# Nanobody design against a cysteine-rich CPCC domain-containing protein

The target was a cysteine-rich CPCC domain-containing protein, possibly represented here by one domain. Its binding site consisted of β-strands bordered by loops and helices.

Target sequence: MTTGASPCIVCRNLTVGVPGNHEICPVCGWQDDGGDYRDPDRYVGGPNHVTLREARQNYEEFGASERRRVDRVRPPLPEEVAPPQEQARAPVPAPEPSWLEFIDNPEIIRAVYGEQAVPELDGVTVREICWHWEGPSVLIRFDLPAYPDAPPQEWRESRFDTAQVELRLLGAAAALEAGQDCTPVGSIVLGKGSAAPVHVTLDAPRFRARVNARSAVVRAVTGYLRNEPHEE

Starting nanobody: EVQLVESGGGLVQPGGSLRLSCTTSTSLSNIFYNGWYRQAPGKQRELVASIFDTGSTNYADSMKGRFTISRDNARNTVFLEMNNLTTEDTAVYYCNAIVYRGVSQLEDYWGQGTQVTVSS

Modelled complex:
């Protein structure tokens, strides 16, 4: 019953013994390949020849994840049918980056990105780090690595190509190292700190920062034109 | 522009209590975050307590169990109740507000501060 059985991400029946081990669901034919299905419309390219969304639609329509699997599936056994509560809690891939869970107002970012996945903080360009003595707080201003697909109207009218975040770290203590001629393009990681609720690391060639803070807040999300277009 | 006015400071004996008030010129529904900070002479300003518009609170470790932050939306006022005060609590206490400015921006405001002195 509970021994090794997990819900299939397509049909939701308890048919997966070892997640990510290429097991084929006997009810719907989906092969659990351990792929990244957080975006159900993305074709992952493994042993399944359809997207997750297509597989789910196919199961509802003709009882299998793919037409080629129809002859190899069966109805779920009584013990494979998940309770309604378990079905509601079945894992659904969610395109949410890890750093947003440490932000006290993540909706300010989601409002700009809408249904598009908010980018991870790899390959960000750090524009400014400020220590505000009267707070104390640290502000990190950086460019996100991906621009929103449907940006706010003002950004579209200005033909901006870059989204910039001002991350404010409240009740903060920080250490910063910067070398001559550093290029602050790198990674920002937010996590739970040992000495504070939030710990932030920034790592880039010849540039690093470590910040402990009580809270992390997005102060602003702004658009701007980073790359000057060629005039023809 | 948002104005913040602190009150309720003063002289108190060790073991005593005070309640600080921060009255805002805008509705508290426009305020994402309120914080109480303090600064002793020659020391760095430090967070004492904070409260988000969700009602979630945060306290510095040394203040837990002694201090309570709260909001009164009807009076546009944020309170800090301070109990079991010691001389180490002597400082200027500042009210902070982080206010919504549109859908994608916040803005900070500070009060002028109110003096709390704990002495025998």
């Amino acid at each position: 019953m509970t021994t090794g059985a997990s819900p299939c991400i397509v049909c939701r029946n308890l048919t997966v013994g070892v997640p990510g081990n290429h097991e084929i669901c006997p009810v719907c034919g989906w092969q659990d390949d351990g792929g990244d299905y957080r975006d159900p419309d993305r074709y992952v390219g493994g042993p399944n020849h359809v997207t997750l969304r297509e597989a789910r639609q196919n199961y509802e329509e003709f009882g299998a994840s793919e037409r080629r699997r129809v002859d190899r599936v069966r109805p779920p056994l009584p013990e494979e049918v998940a309770p309604p509560q378990e079905q509601a809690r079945a894992p659904v891939p969610a395109p949410e980056p890890s750093w947003l869970e440490f932000i006290d107002n993540p909706e300010i970012i989601r409002a700009v990105y809408g249904e598009q996945a908010v980018p991870e903080l790899d390959g960000v360009t750090v524009r400014e780090i400020c220590w505000h003595w009267e707070g104390p707080s640290v502000l990190i201003r950086f460019d996100l690595p991906a621009y929103p697909d449907a940006p706010p109207q003002e950004w579209r009218e200005s033909r901006f190509d870059t989204a910039q975040v001002e991350l404010r770290l409240l009740g903060a203590a920080a250490a910063l190292e910067a070398g001559q001629d550093c290029t602050p393009v790198g990674s920002i990681v937010l996590g739970k700190g040992s000495a504070a609720p939030v710990h932030v690391t920034l790592d880039a060639p010849r540039f690093r920062a470590r910040v402990n803070a009580r809270s992390a807040v997005v102060r602003a999300v702004t658009g701007y034109l980073r790359n000057e277009p060629h005039e023809e | 522009e948002v104005q913040l006015v602190e009150s309720g400071g003063g002289l108190v004996q060790p073991g005593g209590s005070l309640r600080l008030s921060c009255t805002t010129s805008t509705s508290l529904s426009n305020i994402f975050y309120n914080g109480w900070y303090r600064q002793a002479p020659g020391k760095q300003r430090e967070l004492v307590a904070s409260i988000f518009d969700t009602g979630s609170t945060n306290y510095a470790d040394s203040m837990k169990g002694r201090f309570t932050i709260s909001r009164d939306n009807a009076r546009n006022t944020v309170f800090l109740e301070m109990n079991n005060l010691t001389t180490e609590d002597t400082a200027v206490y500042y009210c902070n507000a982080i206010v919504y400015r549109g859908v994608s921006q916040l803005e900070d405001y500070w009060g002028q501060g109110t003096q709390v002195t704990v002495s025998s």

All structures were computational predictions, and all outcomes came from evaluating their interfaces, not from experiments. Numbering is sequential along each chain rather than by an antibody scheme.

In the starting model, the binder's CDR3 paired backbone to backbone with target R219 and V221. CDR1 and CDR2 met the target loop around D104, while framework D61 formed a salt bridge with target R214. Each design added mutations to the running best.

## The target strand and the D104 loop

Design 1 changed I to W at position 98 and Q to D at position 105, both in CDR3. I98 had rested on target L170, and Q105 on target A220. Predicted binding was greatly reduced, and the starting nanobody was kept. The variant could not be placed reliably, so no contacts explained the result. Tryptophan may have been too bulky, or aspartate poorly suited to strand pairing.

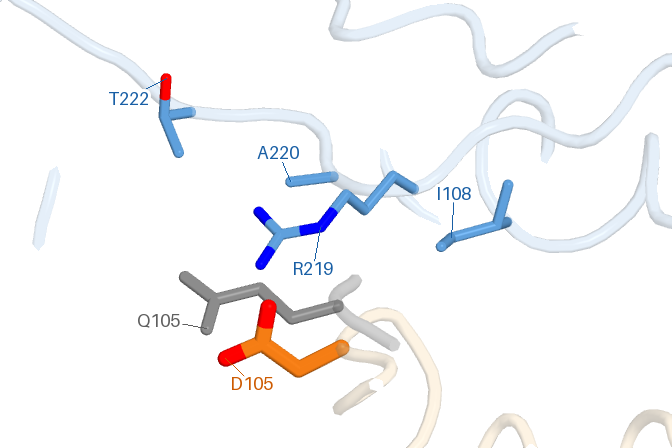
Q to D at position 105, overlaid on the earlier pose, with the old side chain gray, the new one orange and target I108, R219, A220 and T222 blue. Each close-up shows one of several predicted models, with close polar atoms joined by dashes; the text counts only contacts that most of the models share.

Design 2 changed S to K at position 56 and N to Q at position 58, both in CDR2. S56 had lacked a consistent partner, and N58 had only grazed target R214 and S215. Predicted affinity rose, making this the running best. K56 formed a salt bridge with target D104, while Q58 hydrogen-bonded to target S215 and the backbone of R214. The longer side chains probably reached polar partners that the shorter ones could not, though their separate contributions were unknown.

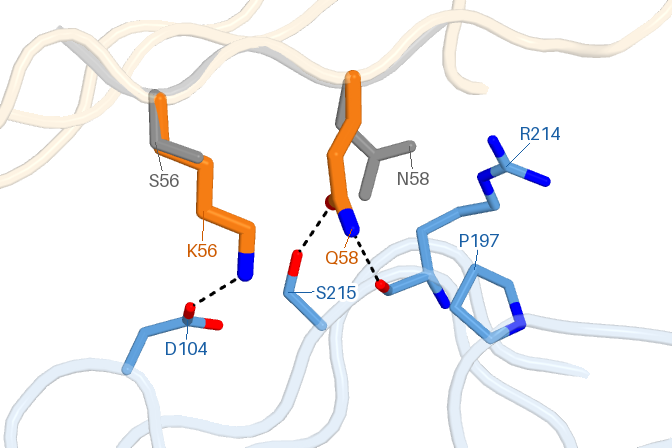
S to K at position 56 and N to Q at position 58, with target D104, P197, R214 and S215.

Design 3 changed F to L at position 32 in CDR1 and Q to R at position 105. F32 had lain against target D104, N105 and V217, and Q105 against target A220. The design ranked higher, and both mutations were carried forward. L32 retained target N105 and V217, and R105 retained A220 despite sitting near the positive target R219. Binder F52, Q58 and L106 gained packing against target S215, R214 and V217, respectively. A closer fit along the strand may have outweighed any charge repulsion.

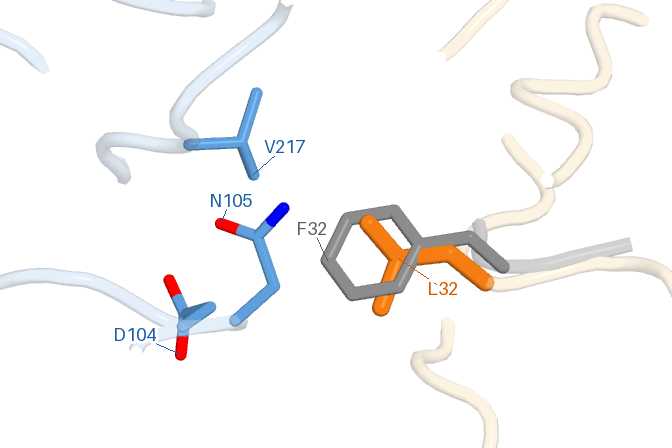
F to L at position 32, with target D104, N105 and V217.

Design 4 changed K to W at position 56 and Y to W at position 59, in CDR2. K56 had packed and formed a salt bridge with target D104, and Y59 had made a backbone hydrogen bond with target R214. Predicted affinity fell, so design 3 remained the running best. W56 still lay against target D104 but could not pair with its charge, and W59 only brushed R214. These polar losses probably mattered more than the new bonds from binder N30 to target Q31 and from binder D53 to target H49 and R68.

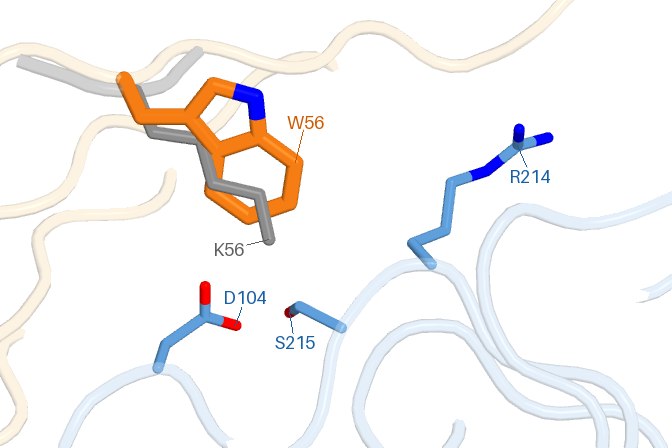
K to W at position 56, with target D104, R214 and S215.

Design 5 changed F to H at position 52 in CDR2 and R to I at position 105. F52 had covered target D104, S215 and V217, while R105 had touched target A220 near R219. By the model, this design was far less likely to bind, and it was dropped. No dependable pose emerged. The more polar histidine may have been a poor partner for target V217, but its effect could not be separated from that of isoleucine.

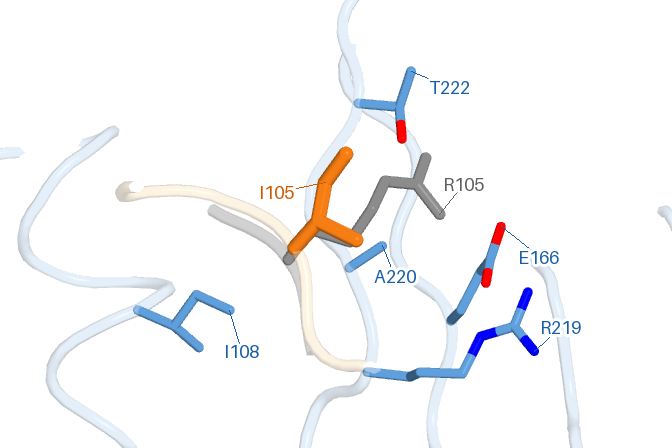
R to I at position 105, overlaid on the earlier pose, with target I108, E166, R219, A220 and T222.

## The helices beside CDR3

Design 6 changed N to V at position 34 in CDR1 and S to L at position 104 in CDR3. N34 had made no lasting target contact, and S104 had shared a backbone hydrogen bond with target V221. Predicted binding was improved, and this became the running best. L104 kept that bond and added packing against target V112 and W155. Covering these hydrophobic helix residues was the likeliest benefit, although V34, still without a target partner, could have helped indirectly.

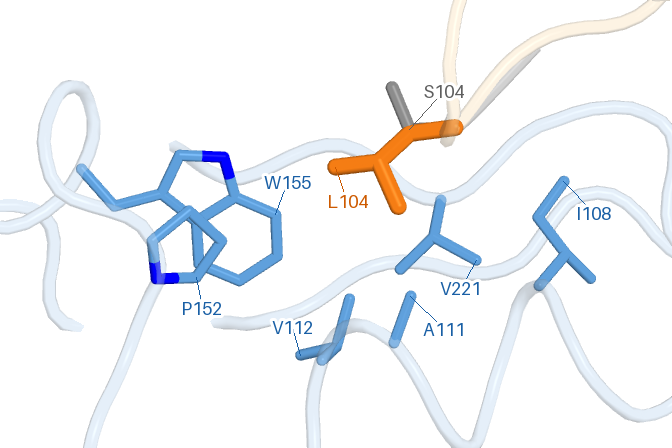
S to L at position 104, with target I108, A111, V112, P152, W155 and V221.

Design 7 changed T to S at position 54 in CDR2 and V to P at position 103 in CDR3. T54 had no regular target partner, and V103 had skimmed target I108 and A111. Predicted binding was essentially unchanged, so design 6 stayed. S54 remained unengaged, P103 lightly touched target I108, and binder R105 lost its packing on target A220. Both mutated positions appeared peripheral.

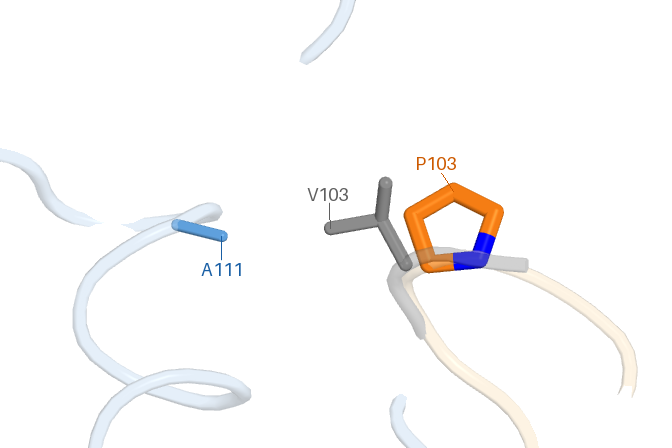
V to P at position 103, with target A111.

## The surface around V217 and L170

Design 8 changed F to N at position 52 and L to Q at position 106 in CDR3. F52 had contacted target D104, S215 and V217. L106 had packed against target V217 and R219 and bonded to the R219 backbone. The design ranked lower and was not kept.

N52 only grazed target D104. Q106 kept the R219 contacts and added a hydrogen bond to the target V218 backbone, but neither new residue packed against V217. The binder also lost the K56 salt bridge, the Q58 bond to target R214 and the I98 contact with target L170. New contacts from binder L47 to target G135 and G171, and from Q58 to target P197, apparently could not make up for these losses.

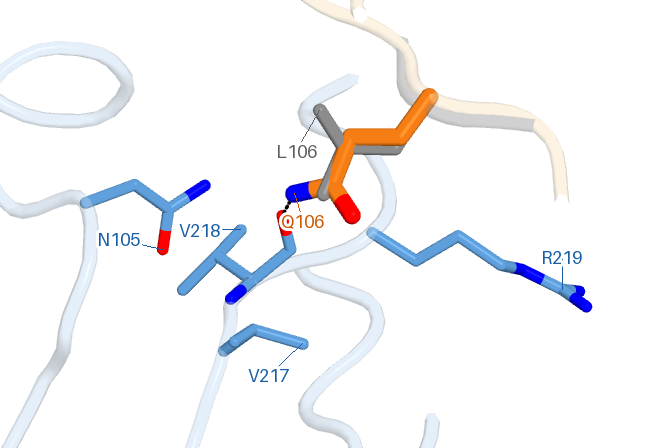
L to Q at position 106, with target N105, V217, V218 and R219.

Design 9 changed Y to M at position 33 in CDR1 and D to N at position 108 in CDR3. Y33 had leaned on target L170, and D108 had formed a salt bridge with target R168. Predicted affinity held about level, leaving design 6 in place. M33 still covered L170 and N108 hydrogen-bonded to R168, so each plausibly preserved much of the old role. Binder F52 and Q58 lost some packing along the target strand.

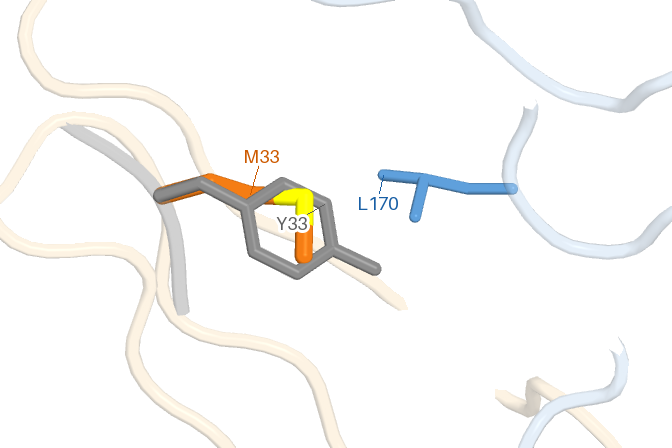
Y to M at position 33, with target L170.

Design 10 changed L to P at position 32 and L to V at position 106. Both leucines had touched target V217, with L32 also meeting target N105 and L106 target R219. The pair was predicted to destabilize the complex greatly and was discarded. P32 had no stable contact, while V106 kept R219 but lost V217. As in design 8, binder Q58 lost its bond to target R214 and I98 left target L170, while contacts formed with target G135 and P197. Proline may have distorted CDR1, and valine may have been too short.

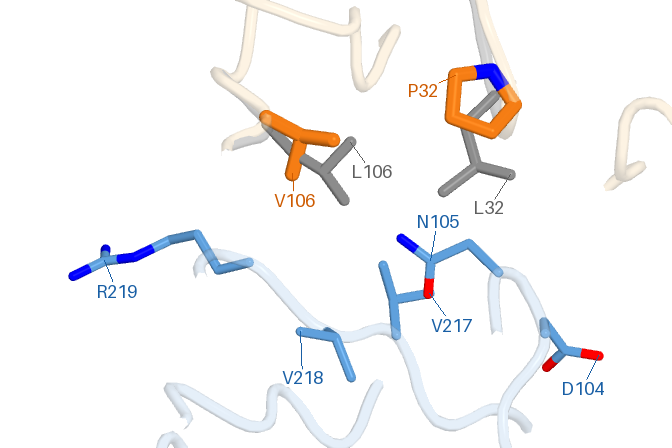
L to P at position 32 and L to V at position 106, with target D104, N105, V217, V218 and R219.

Design 11 changed L to R at position 32 and V to I at position 103. L32 had sat against target N105 and V217, and V103 had brushed target I108 and A111. Predicted affinity fell sharply, and design 6 was retained. R32 packed and hydrogen-bonded at the target loop and formed salt bridges with target D104 and E107, while I103 grazed I108. However, neither R32 nor binder F52 now packed against target V217, and F52 also left S215. The added charge pairs seemed a poor exchange for that packing.

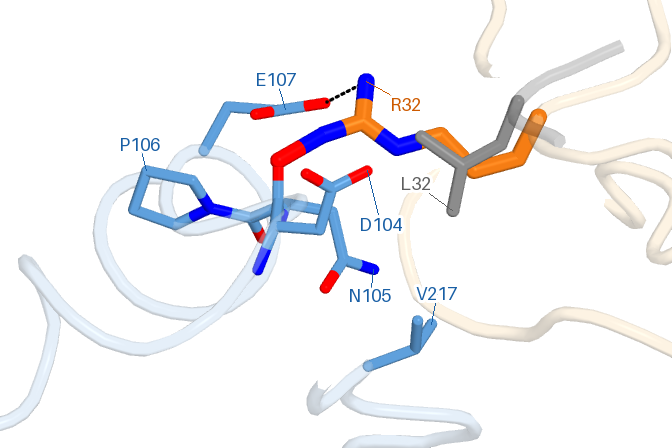
L to R at position 32, with target D104, N105, P106, E107 and V217.

Design 12 changed F to G at position 52 and L to F at position 106. F52 had met target D104, S215 and V217, and L106 target V217 and R219. The design ranked far lower and was set aside. With no trustworthy pose, the cause was uncertain. Glycine may have left a gap, and phenylalanine may not have fitted leucine's space.

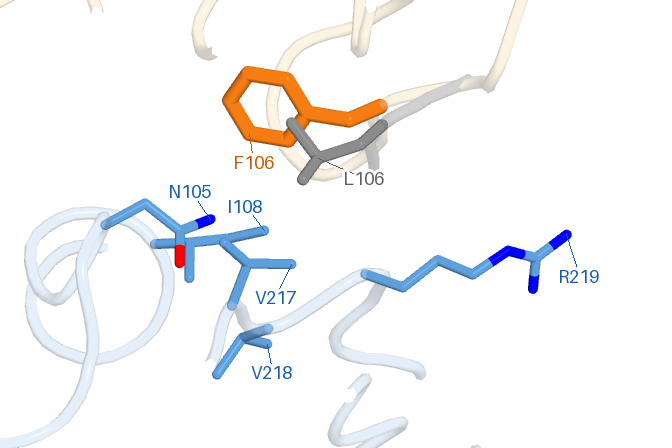
L to F at position 106, overlaid on the earlier pose, with target N105, I108, V217, V218 and R219.

## The strand edge and its neighbours

Design 13 changed L to P at position 32 and R to Q at position 105. L32 had contacted target N105 and V217, and R105 had rested on target A220 near R219. Predicted binding was much reduced, and neither mutation was kept. P32 again disengaged, and Q105 only skimmed target I108, R219 and A220. The losses at binder Q58 and I98 resembled those in design 10, casting suspicion on the shared proline, although it was never tested alone.

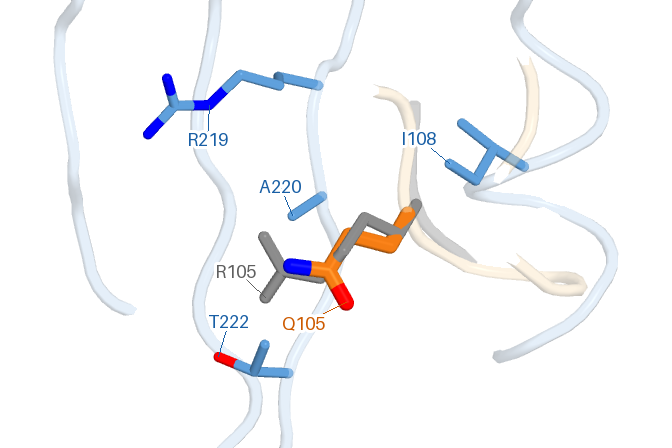
R to Q at position 105, with target I108, R219, A220 and T222.

Design 14 changed Y to H at position 59 and L to Y at position 104. Y59 had bonded to target R214, while L104 had covered target V112 and W155 and bonded to V221. The design ranked about the same, so design 6 stayed. The pose shifted, but both backbone hydrogen bonds survived, and Y104 lay against target A111, V112 and P152. This patch apparently accepted more than one large side chain.

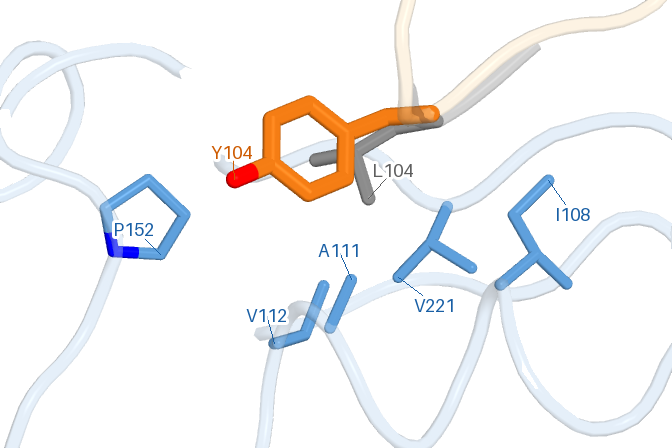
L to Y at position 104, with target I108, A111, V112, P152 and V221.

Design 15 changed Y to Q at position 33 and L to F at position 106. Y33 had packed against target L170, and L106 against target V217 and R219. The model made this design much less likely to bind, and it was not adopted. Q33 hardly reached L170, while F106 kept its backbone bond but packed against target I108 instead. Binder F52 and Q58 lost contacts with target S215 and R214. Weaker packing across the strands probably outweighed extra contacts from binder L104 and a salt bridge from R105 to target E166.

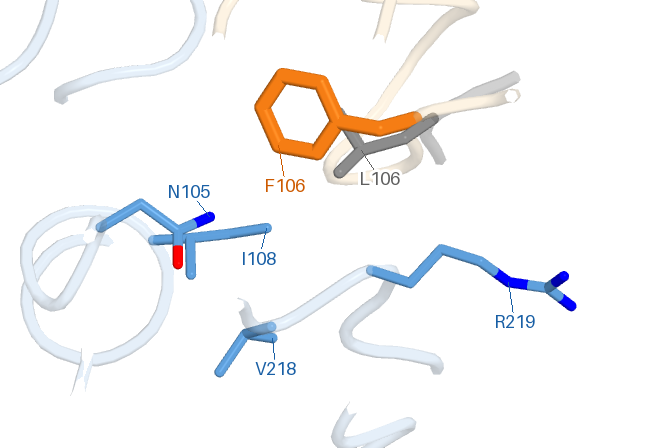
L to F at position 106, with target N105, I108, V218 and R219.

## The whole interface

Design 6 was the overall best and ranked far above the start, with a confidently predicted interface. It carried six new residues: L32, V34, K56, Q58, L104 and R105.

Final nanobody: EVQLVESGGGLVQPGGSLRLSCTTSTSLSNILYVGWYRQAPGKQRELVASIFDTGKTQYADSMKGRFTISRDNARNTVFLEMNNLTTEDTAVYYCNAIVYRGVLRLEDYWGQGTQVTVSS

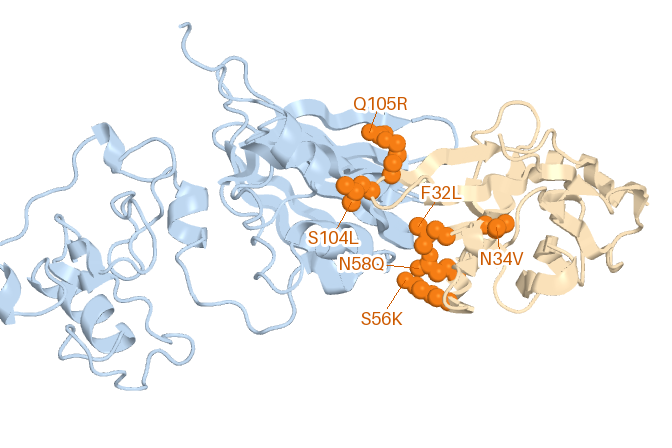
The final complex, with the target pale blue, the binder pale orange and side chains that differ from the start as orange spheres.

The predictions favored hydrophobic cover of target V217 by binder L32, F52 and L106, and of target L170 by I98 and a tyrosine or methionine at position 33. They also favored backbone pairing from binder positions 104 and 106 to target V221 and R219, with leucine or tyrosine at 104 reaching target V112. Around this core, the preferred polar pairs were binder K56 with target D104, binder Q58, Y59 and D61 with target R214, and binder D108 or N108 with target R168. Arginine was accommodated at binder position 105, and positions 54, 59 and 103 tolerated some change.

The changes to avoid, by these predictions, were those that uncovered target V217 or gave up the CDR2 polar contacts. Every design that replaced binder L32, F52 or L106 ranked lower, whether with proline or with a polar, charged, smaller or bulkier residue, although each carried a second mutation.